Side-chain swaps in a nanobody against a Sphingomonadaceae toxin

The target is a toxin from Sphingomonadaceae: MTPVELSEAADTDIEEILLYGIERFGVETAEAYVRGFDDCFDLISDHPAIGAVHETVRPPIHSLPHGSHRIYYDVLPDRIVVRRVLHKAMDVERWL

The starting nanobody, numbered sequentially along its chain, is: EVQLVESGGRLVRTGGSLRLSCAASGYTFKRLIMGWFRQAPGKEREVVAAIKLRNDSTWYADSVKGRFTISRDNAKNTVYLQMNSLKPEDTAVYYCARGVDYGGRRIREQLFLYWGQGTQVTVSS

Here is the predicted structure of the unmutated complex.
Amino acid sequence: MTPVELSEAADTDIEEILLYGIERFGVETAEAYVRGFDDCFDLISDHPAIGAVHETVRPPIHSLPHGSHRIYYDVLPDRIVVRRVLHKAMDVERWL
Amino acid sequence: EVQLVESGGRLVRTGGSLRLSCAASGYTFKRLIMGWFRQAPGKEREVVAAIKLRNDSTWYADSVKGRFTISRDNAKNTVYLQMNSLKPEDTAVYYCARGVDYGGRRIREQLFLYWGQGTQVTVSS
Repeated sequence: MTPVELSEAADTDIEEILLYGIERFGVETAEAYVRGFDDCFDLISDHPAIGAVHETVRPPIHSLPHGSHRIYYDVLPDRIVVRRVLHKAMDVERWL
Repeated sequence: EVQLVESGGRLVRTGGSLRLSCAASGYTFKRLIMGWFRQAPGKEREVVAAIKLRNDSTWYADSVKGRFTISRDNAKNTVYLQMNSLKPEDTAVYYCARGVDYGGRRIREQLFLYWGQGTQVTVSS
């Protein structure tokens, strides 16, 4: 298993997703959605190369979808760093 | 169903000690945080201590640092607040709360999604 770390920005992204979800859909739905990111991080830990590669970003970055969001992560020699968690409608080049 | 039940609040003298317990039920996952909050009469509720279940890292308000200790017992699904050197200003209703461990180092009440009913702690001179 490759350890997965969250950047400060990714950590904040998920906090904002949670707070938005609470407001729109209620606590139980929002918590369940955010809990799904942990499952995604476990999957990336087991299979670091599973995410699609975005070569238009320099250096290229992997991504994995979860619901309406994409998890953007780097695969490093000794760990994985989740850089951002962005809504699918967001321009990846602008927000990375 | 997530439920939190506090116990242990009572009257104690200044300088005394007290341990609060919070029995938790319901599902768990890696990024949980448990916290103790308090609300004194006429004041806003404030975070007192928190513990992240992922790595047992703890956080304390400056007003209680060195006097209070948060801990947990995974086997009993219980969180404790050991309160030493109690002062009259510690008088409050104490709440156990459960939240999601995102958003960095600051402890934000909005991230605590489930709350107990509270237990009264009274510190007399």

None of these binders has been made or tested, so every structure and binding effect is a prediction.

What does Q110→R do at a CDR3 position where glutamine only grazes target L19 and I22? Computed binding goes down, and the starting design remains the template, the best design so far. The arginine lies against target E15 and L19 and forms a salt bridge with E15, but binder Y27 loses its hydrogen bond to target E31, which may offset the gain.

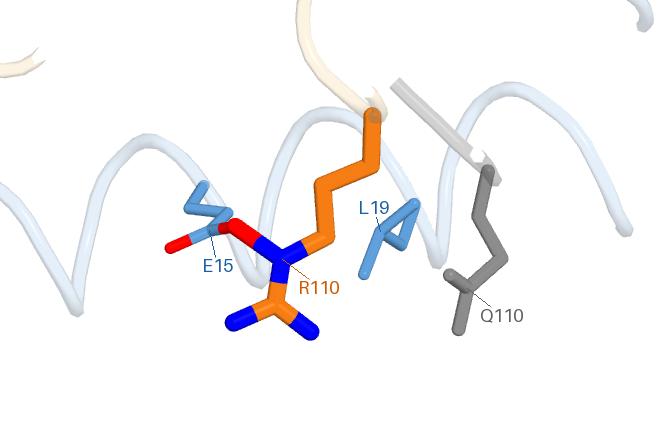
Q110→R, with the old side chain gray, the new one orange, and target E15 and L19 blue. Each close-up shows one of several predicted models, with close polar atoms joined by dashes; the text goes by what most predictions agree on, which may be fewer bonds.

How does R31→G/G103→Y/Y114→F fare? In the template, R31 rests on target L6 and D38, the G103 backbone hydrogen-bonds to target D11, and Y114 touches target V27 and hydrogen-bonds to E31. The variant is predicted to be severely damaging and is dropped. It cannot be placed reliably on the target, so contacts cannot single out a swap.

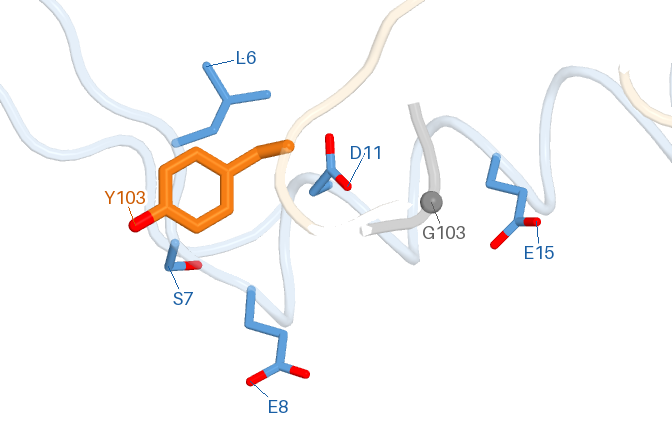
G103→Y, overlaid on the template's pose, with target L6, S7, E8, D11 and E15.

What about R31→N/Q110→R, replacing the arginine on target L6 and D38 and the glutamine near target L19 and I22? Computed binding goes up, and this becomes the template. N31 nestles against target R35 and D38 and hydrogen-bonds to the R35 backbone. Binder R110 again pairs with target E15, and binder R108 gains a salt bridge to target D11. Since Q110→R alone is unfavorable, the benefit appears to depend on N31, whose short amide may fit well against the target helix.

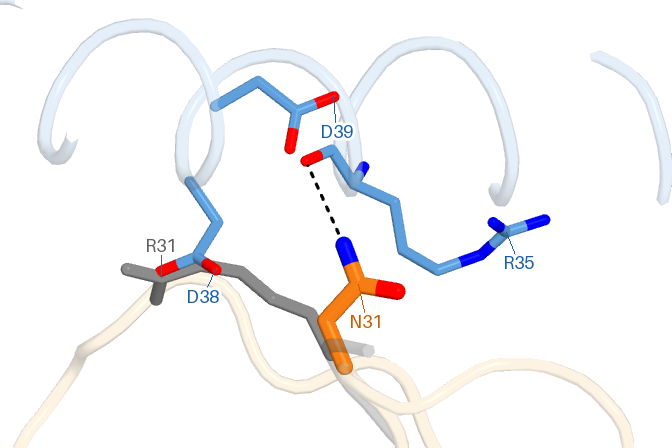
R31→N, with the old binder overlaid on the new pose, beside target R35, D38 and D39.

What follows from T28→D/F29→E/E109→P, where only F29 has a steady partner, target R35? Computed binding falls steeply, so the template stays. D28 forms a salt bridge with target R35, while E29 and P109 make no lasting contact. The charge pair may be a poor substitute for an aromatic ring against the arginine, though the three swaps are not separated.

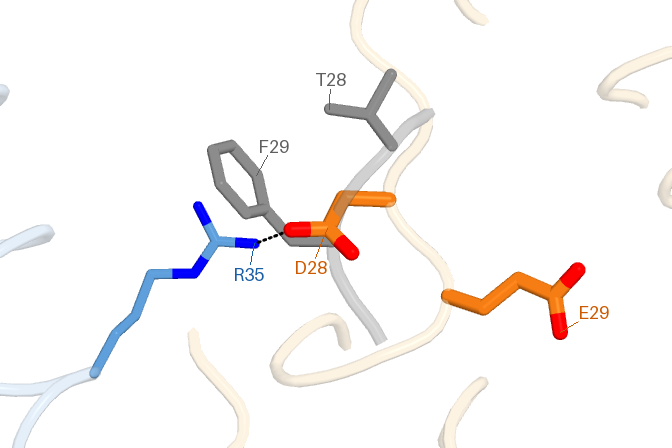
F29→E and T28→D, with the old binder overlaid on the new pose, beside target R35.

How does the template respond to R54→K/L111→W/Y114→L? R54 has a salt bridge to target D38, L111 leans on target E15, and Y114 meets target V27 and E31. The set is predicted to be highly damaging and is not kept. No dependable pose emerges. Crowding by tryptophan or loss of the tyrosine's hydrogen bond could contribute, but the cause is unresolved.

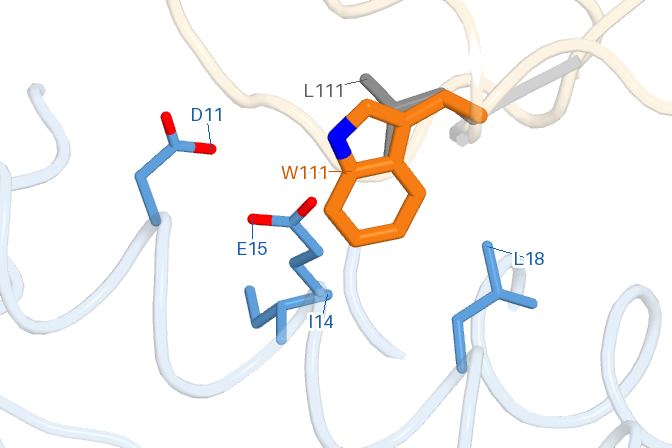
L111→W with target D11, I14, E15 and L18.

What happens with G104→S, where the CDR3 glycine brushes target L6 and D11? The swap is predicted to be advantageous and joins the template. Serine hydrogen-bonds to target D11, while binder V100 gains contact with target L18 and binder R105 with target E5. A small hydroxyl group suits a carboxylate partner and may help seat the loop in this template.

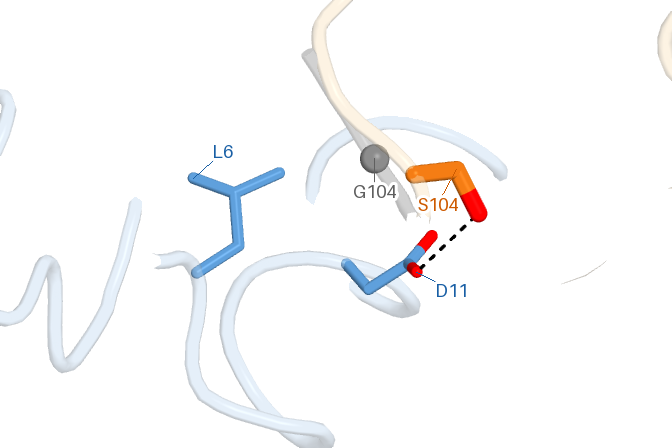
G104→S with target L6 and D11.

And L32→N/R108→Y, given that L32 skims target E31 and R35 while R108 forms salt bridges with target D11 and E15? Computed binding goes down sharply, and the pair is discarded. N32 stays as peripheral as the leucine. Y108 rests on target E15 without either bridge, and binder V100 leaves target L18. Removing a positive charge from this acidic patch is the likelier cause, though it is not isolated.

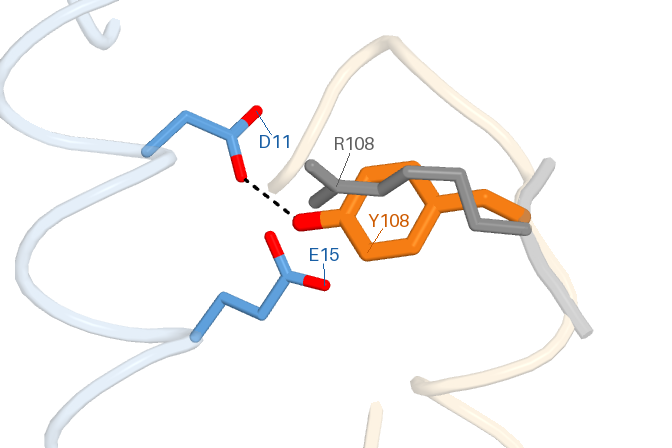
R108→Y with target D11 and E15.

What comes of L32→Y/K52→Y/E109→P? L32 lightly touches target E31 and R35, and the other two have no steady partner. Computed binding rises, and all three swaps enter the template. Y32 now lies against target R35, where binder F29 and N31 lose their packing, while Y52 and P109 remain without steady contacts. Binder V100 reaches target E31, and binder R106 reaches target E8 and the L6 backbone, although binder Y102 loses a hydrogen bond to the target D11 backbone. The ring on R35 or a proline-stiffened CDR3 may help, but the credit belongs to the set.

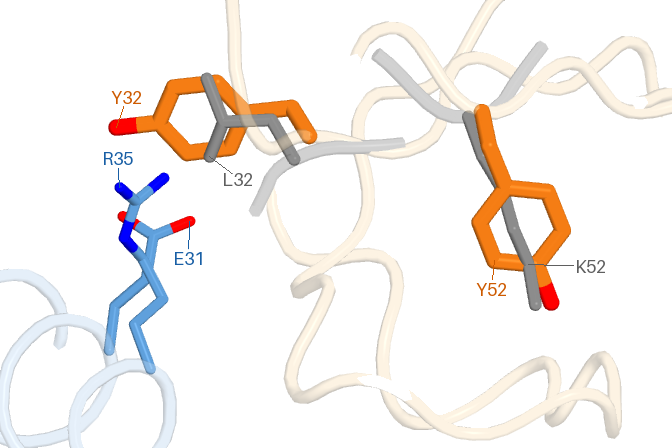
L32→Y and K52→Y with target E31 and R35.

What is the effect of R110→G, which removes a side chain lying on target L19 and salt-bridged to E15? It is predicted to be tolerated, with no real change, and the template keeps arginine. Glycine only grazes target E15 and L18. Binder N31 takes over packing on target R35 from binder Y32, and binder R106 settles against target D11. The bridge from position 110 seems dispensable here.

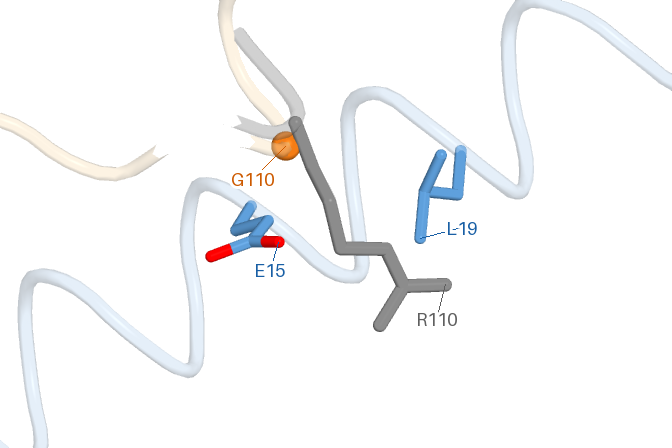
R110→G with target E15 and L19.

Where does Y102→R/R110→D/L113→D lead? Y102 sits among target L6, D11, I14 and V34 and hydrogen-bonds to D11. R110 meets target E15 and L19, and L113 covers target L18, I22, V27 and E31. Computed binding plunges, and the template stands. With no trustworthy pose the reason is conjecture, but two largely nonpolar sites receive charges, and both aspartates would face target glutamates.

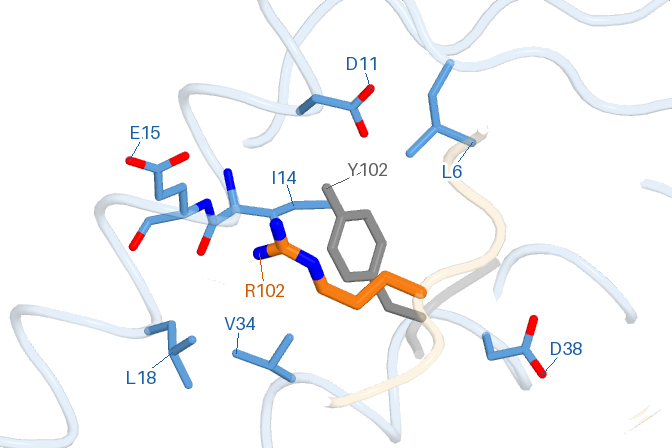
Y102→R, overlaid on the template's pose, with target residues including L6, D11, I14 and V34.

How about V100→I/Y102→K, with V100 on target L18, E31 and V34, and Y102 on target L6, D11, I14 and V34? This variant is predicted to be strongly damaging and is set aside. Lysine makes a salt bridge to target D11, but neither new residue reaches target V34, and binder Y114 slips off target V27. The added charge pair probably cannot repay the lost nonpolar packing.

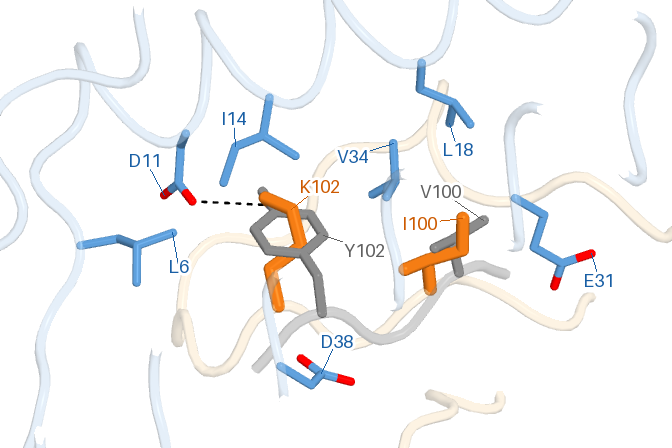
Y102→K and V100→I with target L6, D11, I14, L18, E31, V34 and D38.

What does S104→G do now, with the serine hydrogen-bonded to target D11? Computed binding is about level, and the template retains serine. Glycine again just skirts target L6 and D11, while binder Y102 gains a backbone-to-backbone hydrogen bond with target D38. That may compensate, and serine's earlier advantage seems to depend on the surrounding sequence.

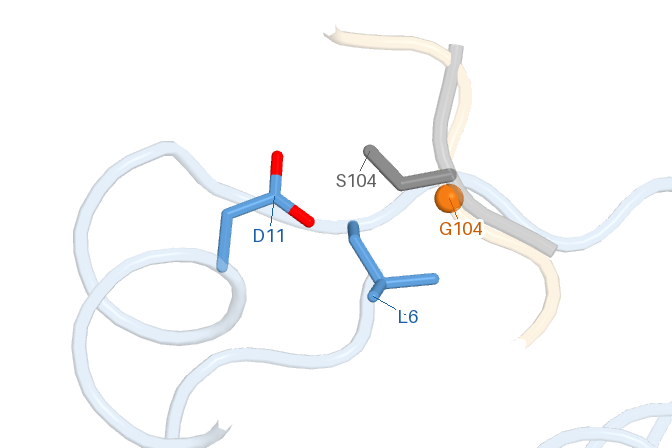
S104→G with target L6 and D11.

What of R105→Y, where the arginine currently has no lasting target contact? The prediction is that it is tolerated without benefit, so R105 stays. Tyrosine finds no steady partner either, and binder L111 loses touch with target E15. Position 105 probably contributes little to this interface.

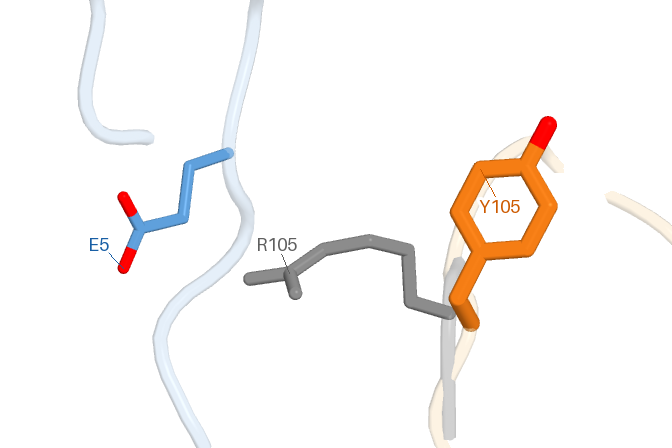
R105→Y with target E5.

How does Y102→E fare on its own, replacing the ring among target L6, D11, I14 and V34? Computed binding drops a long way, and tyrosine is retained. The bound arrangement is too uncertain to read, but this single swap shows that the position is sensitive. Glutamate presumably covers the nonpolar residues poorly and is repelled by target D11.

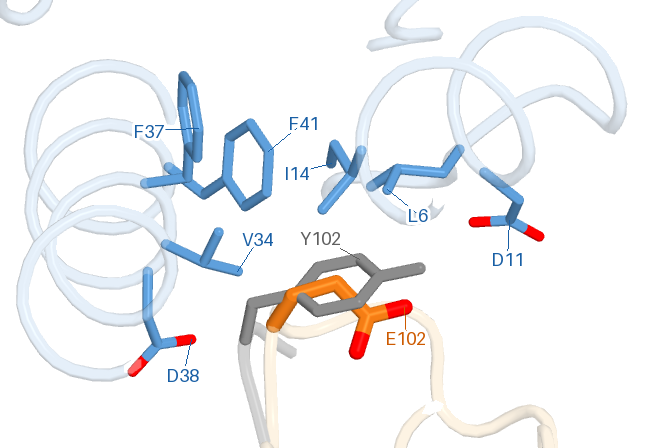
Y102→E with target L6, D11, I14, V34, F37, D38 and F41.

What results from N31→R/R106→P? N31 has a backbone hydrogen bond with target R35, while R106 bonds to the target's L6 backbone, touches E8 and pairs with D11. The combination is predicted to be very damaging and is left behind. R31 forms salt bridges with target D38, D39 and D42, yet P106 scarcely reaches target D11. Binder V100 and R110 also lose packing on target L18 and E15, respectively. A loosened CDR3 may outweigh the new bridges, though R31 could itself carry a cost.

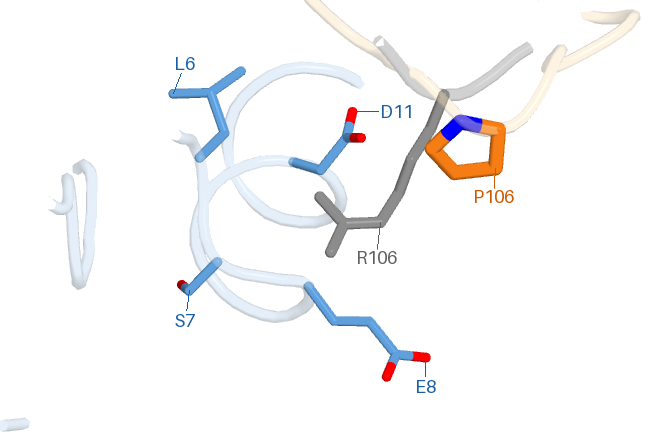
R106→P with target L6, S7, E8 and D11.

And what about N31→R/Y32→I/R110→Q, where N31 and Y32 engage target R35 and R110 engages target E15 and L19? Computed binding goes far down, leaving the template unchanged. R31 returns to target L6 and D38, I32 has no stable partner, and Q110 merely brushes target L19. Binder R98 comes close to the like-charged target R35, while binder V100 and Y102 lose packing on target V34 and D11, respectively. Repulsion and weaker central packing may both contribute.

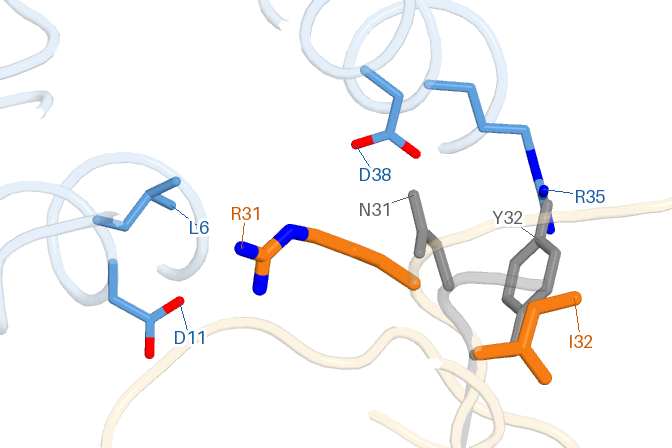
N31→R and Y32→I, with the old binder overlaid on the new pose, beside target L6, D11, R35 and D38.

The best design overall carries R31→N/L32→Y/K52→Y/G104→S/E109→P/Q110→R. Its interface is confidently modelled, and its computed binding is far above that of the start.

Its sequence is: EVQLVESGGRLVRTGGSLRLSCAASGYTFKNYIMGWFRQAPGKEREVVAAIYLRNDSTWYADSVKGRFTISRDNAKNTVYLQMNSLKPEDTAVYYCARGVDYGSRRIRPRLFLYWGQGTQVTVSS

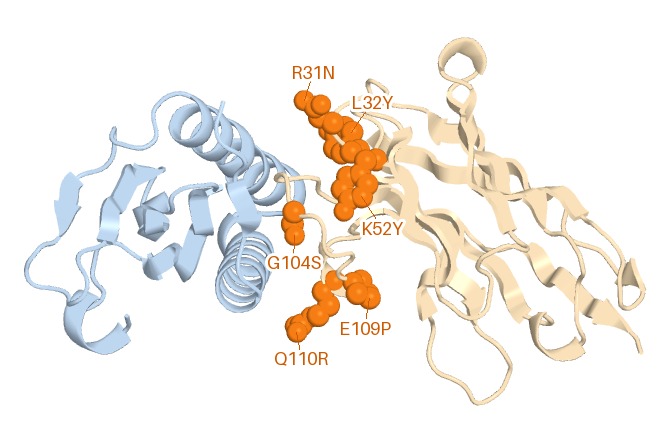
The final complex, with the target pale blue, the binder pale orange and the side chains that differ from the start as orange spheres.

What, then, does this target want from a binder? The predictions favor a nonpolar center in CDR3: tyrosine at 102 against target L6, I14 and V34, hydrogen-bonded to D11, with aliphatic V100 and L113 covering target L18 and its neighbors. Around it they favor positive partners for the target's acids, with binder R106 on target D11, R108 on E15, R98 on E31 and R54 on D38, although none of these is examined alone. Near target R35 they favor asparagine at binder position 31 and, as part of a combined swap, tyrosine at 32. Binder positions 104, 105 and 110 are more forgiving in the final design, accepting glycine, tyrosine and glycine, respectively.

The predictions disfavor a charged residue at binder position 102, along with combinations that remove R106 or R108 or put bulky rings at 103 or 111. They also argue against trading established packing for a new salt bridge, since several variants gain one while their computed binding falls.